# Shaping a minibinder against a SnoaL-like protein

The target was a SnoaL-like domain protein from Streptomyces. The site combined a largely nonpolar helical surface with neighboring loops and strands.

Target sequence: MDTEAADIKAIEQVVATVEATQRAKDAEGFLALFHPDALWTTGHGKVLTGFDAIAEFTRAVLPAAQWDGDVTYRVVHTQFLRPDVAAVKVRQVYHSAQGDSEGAPLYVMTRRDDGAWLLHVCQNTPVHTG

Starting binder, 81 residues: SEDEEITPDEFSELLYYLYKHDKDLFKILAKVDNASDEEKEKAIKAFEEAIRSSEISSDPYMKRIMKKLINRLKRKLKKRQ

The two are predicted to dock like this:
């Protein structure tokens, strides 16, 4: 099997797991995808530095919130910066009765020695249509 | 525009803010989007009061997000009538 093809498939599976855990409101399943030194910037510029900050936000918010909508995530483009470092462009769409909301997050992902890919930097980017 | 729909990211940021600053409003916010009409009406009053007289009244960003939330809830009540 081509190593790059295997890595692309693994990256897509991580993004599919982001979708599944977000839809299920599964904080621990989502957090398991993160590198210990991860950075997360919200769509409005709030910076969460390190796993502990990301976990506090996620555990407080994700399981508690009830929202009349759903979310989809799709990998748009994967660029390998190194064999074990990828810049991953994602299309995120929240669907609700009130309309759709779109994001274009950038995920920088890194591969462990065992082949697992982790979220290392997550930069949310809202898409404005007006 | 202040008329734009609150986004899920904005909802999450407001929810985390209230988690840190007002646990009672946090609990109200967490459930409100799918709450009964009566509970939505009560929540709107609580959020309007918070804009006027609580710590959030001095945070322009969170105040704006809460106004978007109030507008969303009012639109949902209007559609059910």
């Amino acid at each position: 099997m081509d190593t790059e093809a295997a890595d692309i498939k693994a990256i897509e599976q991580v993004v599919a797991t982001v979708e599944a855990t977000q839809r299920a409101k599964d904080a621990e399943g989502f957090l398991a995808l993160f590198h210990p030194d991860a950075l997360w910037t919200t769509g409005h510029g709030k910076v969460l530095t390190g796993f502990d900050a990301i976990a506090e936000f996620t555990r407080a918010v994700l399981p508690a919130a009830q929202w009349d909508g759903d979310v989809t995530y799709r990998v748009v483009h994967t660029q390998f910066l190194r064999p074990d470092v990828a810049a991953v462009k994602v299309r995120q769409v929240y669907h609700s009765a009130q309309g759709d909301s779109e994001g274009a997050p950038l995920y920088v992902m890194t591969r462990r020695d065992d082949g697992a890919w982790l979220l290392h930097v997550c930069q949310n980017t809202p898409v404005h249509t007006g | 525009s202040e008329d734009e729909e609150i986004t899920p990211d904005e909802f999450s940021e407001l929810l985390y803010y209230l988690y840190k600053h007002d646990k009672d409003l946090f609990k109200i916010l967490a459930k409100v989007d799918n709450a009964s009409d009566e509970e939505k009406e009560k929540a709107i009053k609580a959020f309007e009061e918070a804009i006027r007289s609580s710590e959030i009244s001095s945070d322009p960003y969170m105040k704006r997000i809460m106004k978007k939330l109030i507008n969303r809830l009012k639109r949902k009540l209007k559609k059910r009538q």

All structures and outcomes here were computed by a model, without experimental testing. Each mutant was compared with the template, the best design up to that point, and every substitution was in the binder.

## The target's helical face and flanking loops

The first mutant had glutamate in place of Leu15, alanine for Tyr19, tyrosine for Phe26 and glutamine for Lys79. The modelled interface deteriorated sharply, and no reliable binding arrangement emerged. Leu15, Tyr19 and Phe26 had covered target Ala60, Val61, Ala64 and Ala65, a greasy patch that probably accommodates charge poorly.

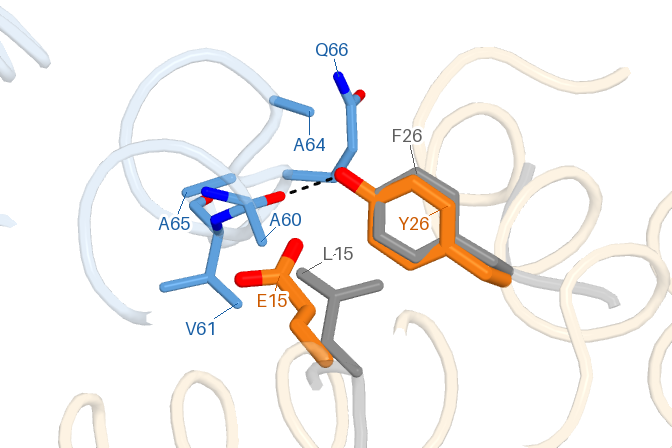
Glutamate for Leu15 and tyrosine for Phe26 near target Val61, Ala64 and Ala65, with old side chains gray, new ones orange and target residues blue. The close-ups each come from a single predicted structure, whose polar contacts are dashed; the discussion ignores those that don't recur across predictions.

Histidine in place of Asn34, leucine for Tyr61, methionine for Arg72 and glutamate for Lys79 were together expected to hurt. Uncharged methionine could not reproduce Arg72's salt bridge to target Asp68, while Leu61 still touched target His44 but lacked tyrosine's hydrogen bond.

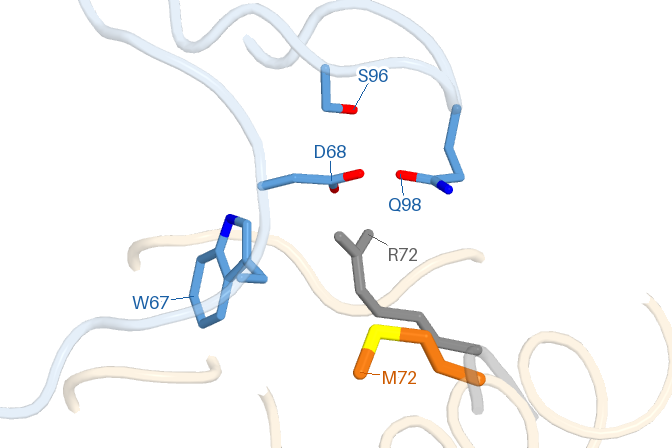
Methionine for Arg72 near target Trp67, Asp68 and Gln98.

Aspartate in place of Glu13, with leucine for Lys31, was predicted to destabilize the complex. Glu13, in the binder's first helix, had hydrogen-bonded to target Thr42 and His44. Aspartate, one carbon shorter, only grazed them, suggesting that reach mattered.

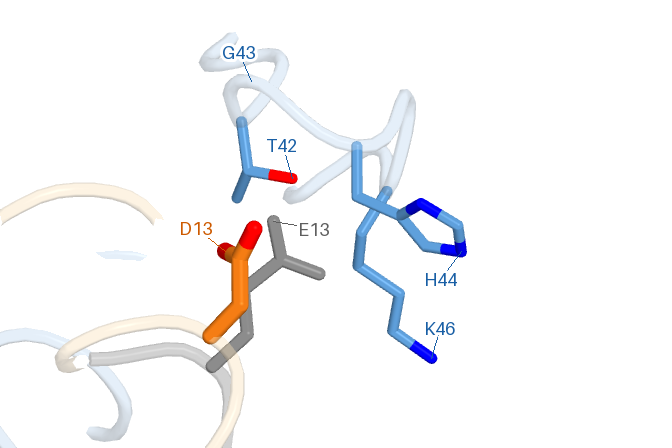
Aspartate for Glu13 near target Thr42, Gly43 and His44.

With glycine in place of Glu4, glutamine for Phe11 and tryptophan for Tyr16, the modelled interface improved. Gln11 gave up phenylalanine's contact with target Trp67 but hydrogen-bonded to the backbone of target Gln66. Trp16 lost tyrosine's hydrogen bond to target Glu56 yet covered the same helical surface, and Gly4 made no lasting contact. All three entered the template.

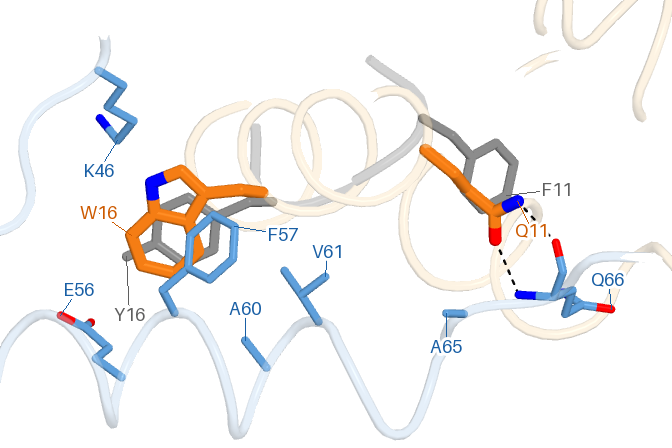
Tryptophan for Tyr16 and glutamine for Phe11 near target Phe57, Val61 and Gln66.

Isoleucine in place of Glu5, phenylalanine for Ser12, tyrosine for Trp16 and leucine for Tyr61 left the modelled interface about as good as before. Phe12 nestled against target Phe57, Val61, Leu62 and Trp67, and Tyr16 regained its hydrogen bond, but contacts elsewhere were lost. The template stayed.

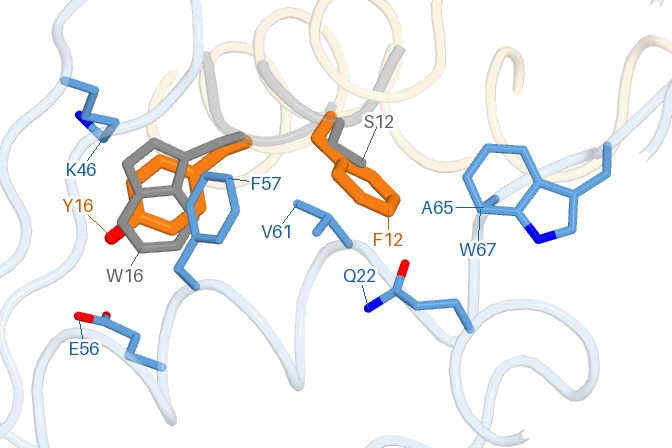
Tyrosine for Trp16 and phenylalanine for Ser12 near target Glu56, Phe57 and Trp67.

Glutamine in place of Tyr19, paired with serine for Arg72, was expected to hurt badly. Gln19 still lay against target Ala60, whereas Ser72 could not reach target Asp68. The missing salt bridge was a plausible cause, though losing the aromatic ring may also have counted.

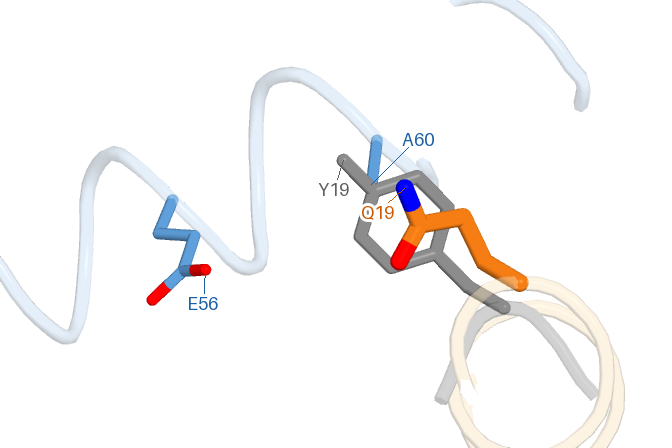
Glutamine for Tyr19 near target Glu56 and Ala60.

The next mutant combined isoleucine in place of Trp16, serine for Lys31, glutamine for Tyr61 and asparagine for Lys76, and was predicted to destabilize the complex greatly. The binder shifted, with Ile16 leaving target Ala60 and Val61 for Thr42, Lys46 and Leu48. Neutral Asn76 also lost lysine's salt bridge to target Asp68.

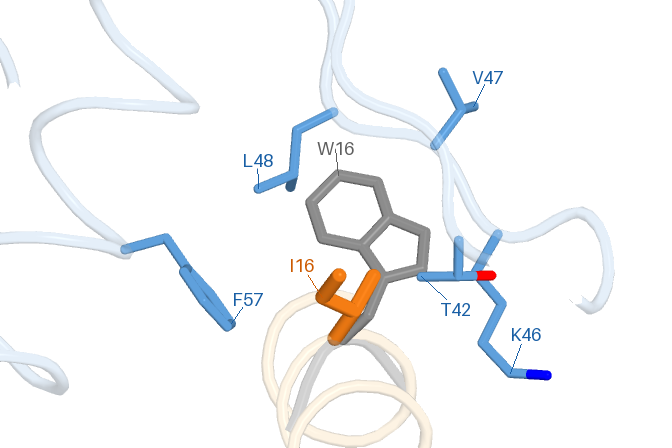
Isoleucine for Trp16 near target Lys46, Leu48 and Phe57, with the old binder overlaid on the new pose.

The modelled interface deteriorated steeply with tyrosine in place of Glu5, alanine for Tyr19 and glutamine for Arg72. Tyr5 kept contact with target Gln98 but not Tyr94, Ala19 fell short of target Ala60, and Gln72 offered target Asp68 no opposite charge.

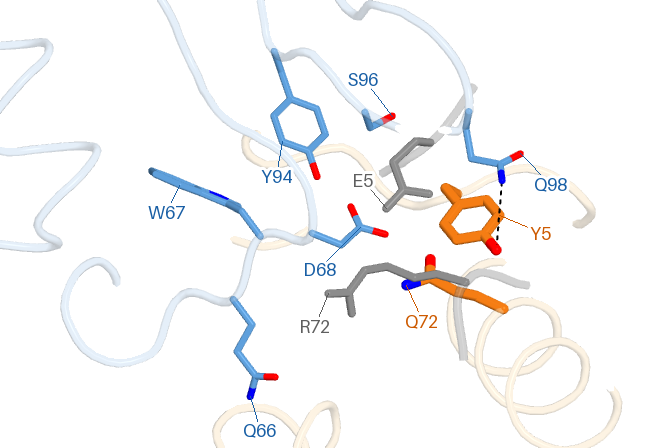
Tyrosine for Glu5 and glutamine for Arg72 near target Asp68, Tyr94 and Gln98.

## Where the target's helix meets its loop

Methionine in place of Gln11, phenylalanine for Leu15 and valine for Ala30 were expected to hurt considerably. Methionine could not supply glutamine's hydrogen bond to target Gln66. Phe15 traded target Ala64 and Ala65 for Phe57, and Val30 merely brushed target Ala64, suggesting little room for extra bulk.

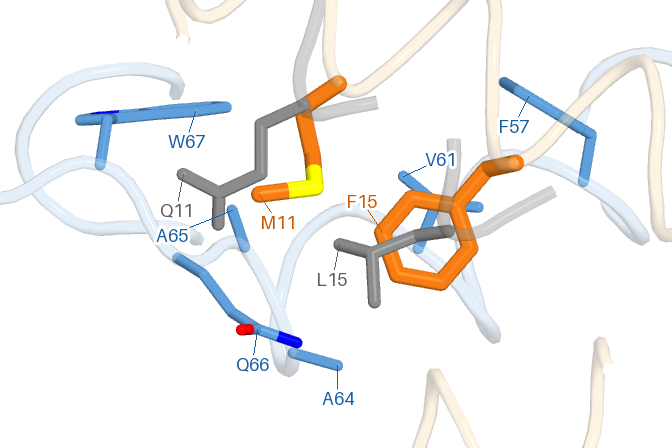
Phenylalanine for Leu15 and methionine for Gln11 near target Val61, Ala65 and Gln66.

A mutant with glutamate in place of Gln11, alanine for Leu15 and leucine for Lys31 was predicted to be strongly destabilizing. Glu11 hydrogen-bonded to the backbone of target Gln66 and Trp67, but Ala15 retained only target Val61, probably too small to fill leucine's space. The salt bridge from binder Arg72 also disappeared.

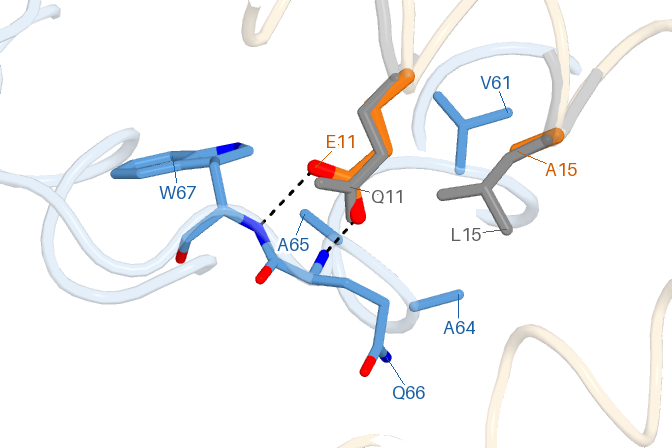
Glutamate for Gln11 and alanine for Leu15 near target Val61, Gln66 and Trp67.

Glutamine in place of Asp9, serine for Glu13, asparagine for Phe26 and tryptophan for Ala30 made the modelled interface deteriorate severely. The binder moved, and short Ser13 lost glutamate's hydrogen bonds to target Thr42 and His44. Neither Asn26 nor Trp30, both in the second helix, preserved the packing against target Ala64.

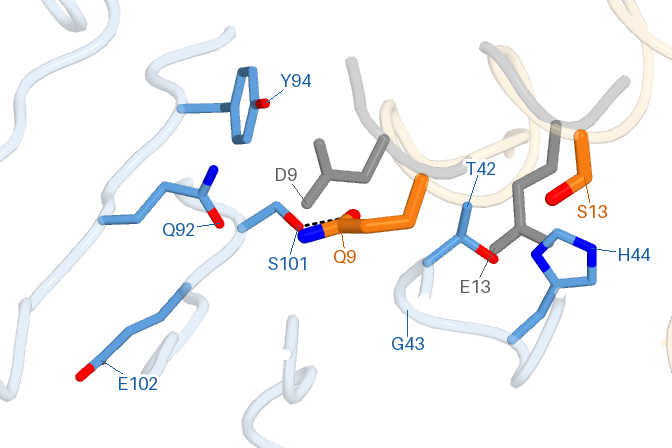
Serine for Glu13 and glutamine for Asp9 near target Thr42, His44 and Gln92.

Phenylalanine in place of Thr7, with leucines for Trp16 and Phe26, was expected to hurt a great deal. Leu26 still reached target Ala64, but Leu16 touched only target Lys46 and Phe57. The binder shifted, as it had with isoleucine there, hinting that a broad ring helped seat it.

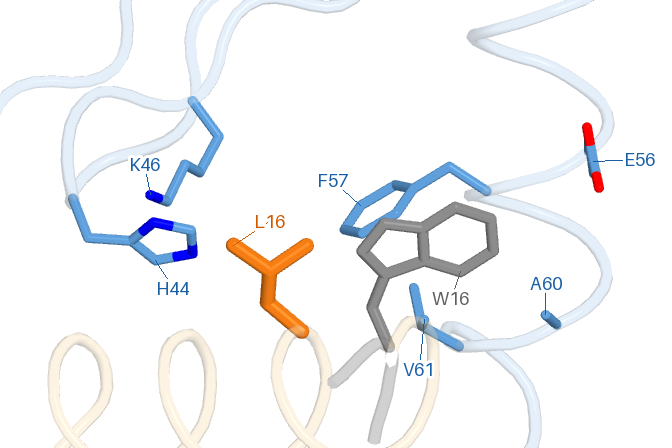
Leucine for Trp16 near target Lys46, Phe57 and Val61.

Aspartate in place of Pro8, lysine for Ser12, phenylalanine for Trp16 and isoleucine for Arg72 were predicted to destabilize the complex. Phe16 kept tryptophan's partners, and Lys12 hydrogen-bonded to target Gln22. However, Asp8 exchanged proline's packing on target Trp67 for a hydrogen bond, and Ile72 lost the salt bridge to target Asp68.

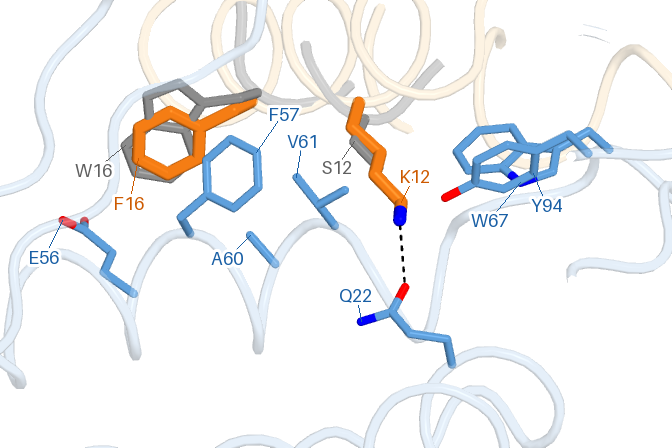
Phenylalanine for Trp16 and lysine for Ser12 near target Gln22, Phe57 and Trp67.

## Around the rim of the site

Methionine in place of Ile6 and alanine for Leu69 improved the modelled interface, and both were carried forward. Position 6 only skimmed target Tyr94 before and after, and position 69 had no persistent target contact. Some contacts changed elsewhere, but they did not clearly explain the gain.

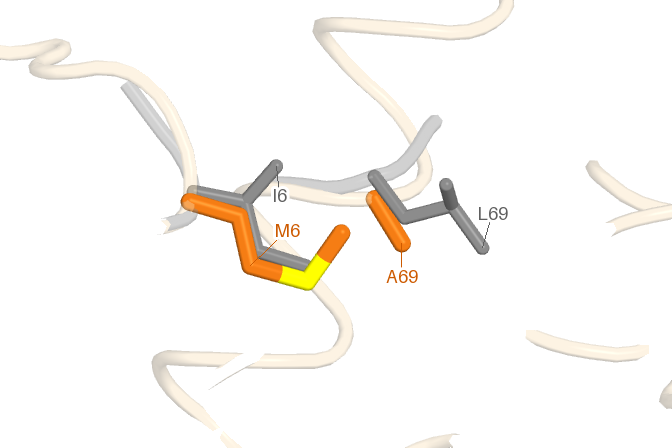
Methionine for Ile6 and alanine for Leu69, with no target residue near enough to draw.

Lysine in place of Asp9, serine for Ala30, threonine for Met66 and phenylalanine for Arg72 were expected to hurt substantially. Lys9 swapped a hydrogen bond to target Gln92 for one to Asn124, and Ser30 preserved alanine's contacts. Phe72 lost both the salt bridge to target Asp68 and a hydrogen bond to the backbone of target Gln66, a likely source of the damage.

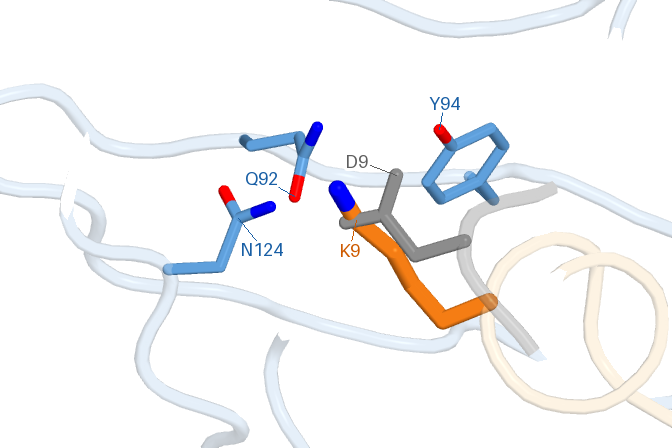
Lysine for Asp9 near target Gln92, Tyr94 and Asn124.

With phenylalanine in place of Glu13, tryptophan for Tyr19, leucine for Phe26 and tyrosine for Asp59, the modelled interface deteriorated drastically. Phe13 rested on target His44 but could not replace glutamate's hydrogen bonds, and Tyr59 lost aspartate's bond to that histidine. The binder slid, taking Trp19 away from target Ala60.

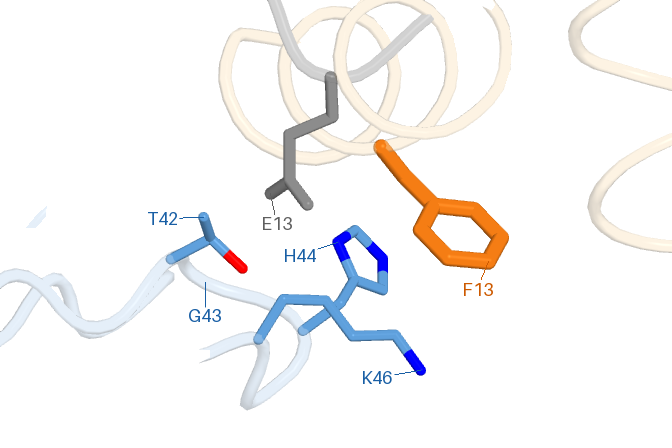
Phenylalanine for Glu13 near target Thr42, Gly43 and His44.

Phenylalanine in place of Ser12, histidine for Asn34 and lysine for Glu49 were expected to make little difference, so the template stood. Phe12 again filled the space by target Phe57, Val61, Leu62 and Trp67, while His34 and Lys49 stayed clear of the target. Contacts lost by binder Asp9 and Glu13 may have offset the added packing.

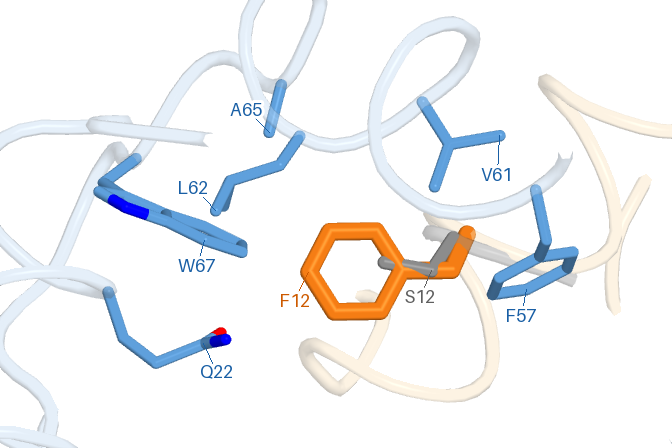
Phenylalanine for Ser12 near target Phe57, Leu62 and Trp67.

Isoleucine in place of Glu5, aspartate for Glu10, serine for Ala30 and leucine for Tyr61 were predicted to stabilize the complex, and all were kept. Ile5 removed a negative charge near target Asp68 and lay against target Tyr94, Gln98 and Gly99. Asp10 gained a hydrogen bond to target His44, which Leu61 still touched, and binder Glu13 formed a salt bridge with target Lys46. Ile5 and Leu61 had also appeared in a neutral mutant, so no single substitution could take the credit.

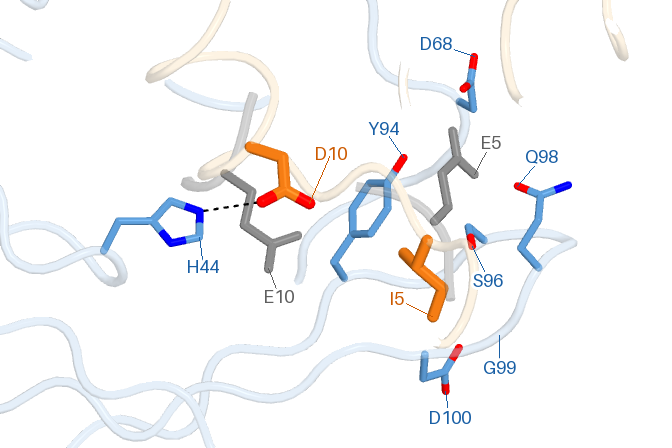
Isoleucine for Glu5 and aspartate for Glu10 near target His44, Asp68 and Tyr94.

## What this target wants from a binder

That mutant was the best overall, with a confidently modelled interface that had improved greatly over the start.

Final binder: SEDGIMTPDDQSELLWYLYKHDKDLFKILSKVDNASDEEKEKAIKAFEEAIRSSEISSDPLMKRIMKKAINRLKRKLKKRQ

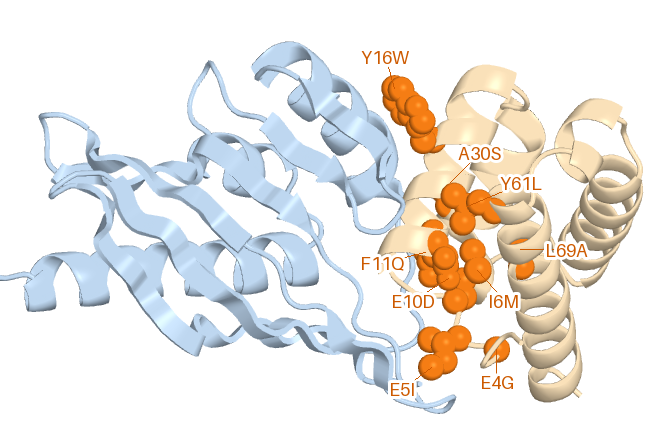
The final complex, with the target pale blue, the binder pale orange and side chains differing from the start as orange spheres.

Because substitutions always came in groups, these preferences are inferences. Over the target's helix, the predictions favor an aromatic ring at binder position 16, with Leu15, Tyr19 and Phe26 covering the nonpolar surface beside it. Position 30 suits a small residue, alanine or serine, while position 12 accepts phenylalanine without clear benefit.

Around that core, they favor Arg72 and Lys76 facing target Asp68, Gln11 bonding to the backbone of target Gln66, and acidic residues at binder positions 9, 10 and 13 toward target Gly43, His44 and Lys46. Binder Ile5 and Pro8 provide nonpolar cover for target Tyr94.

The predictions argue against replacing Arg72 with an uncharged residue, shortening Glu13 or removing its charge, exchanging the ring at position 16 for a branched chain, adding bulk at position 30, or changing the size or polarity of Leu15.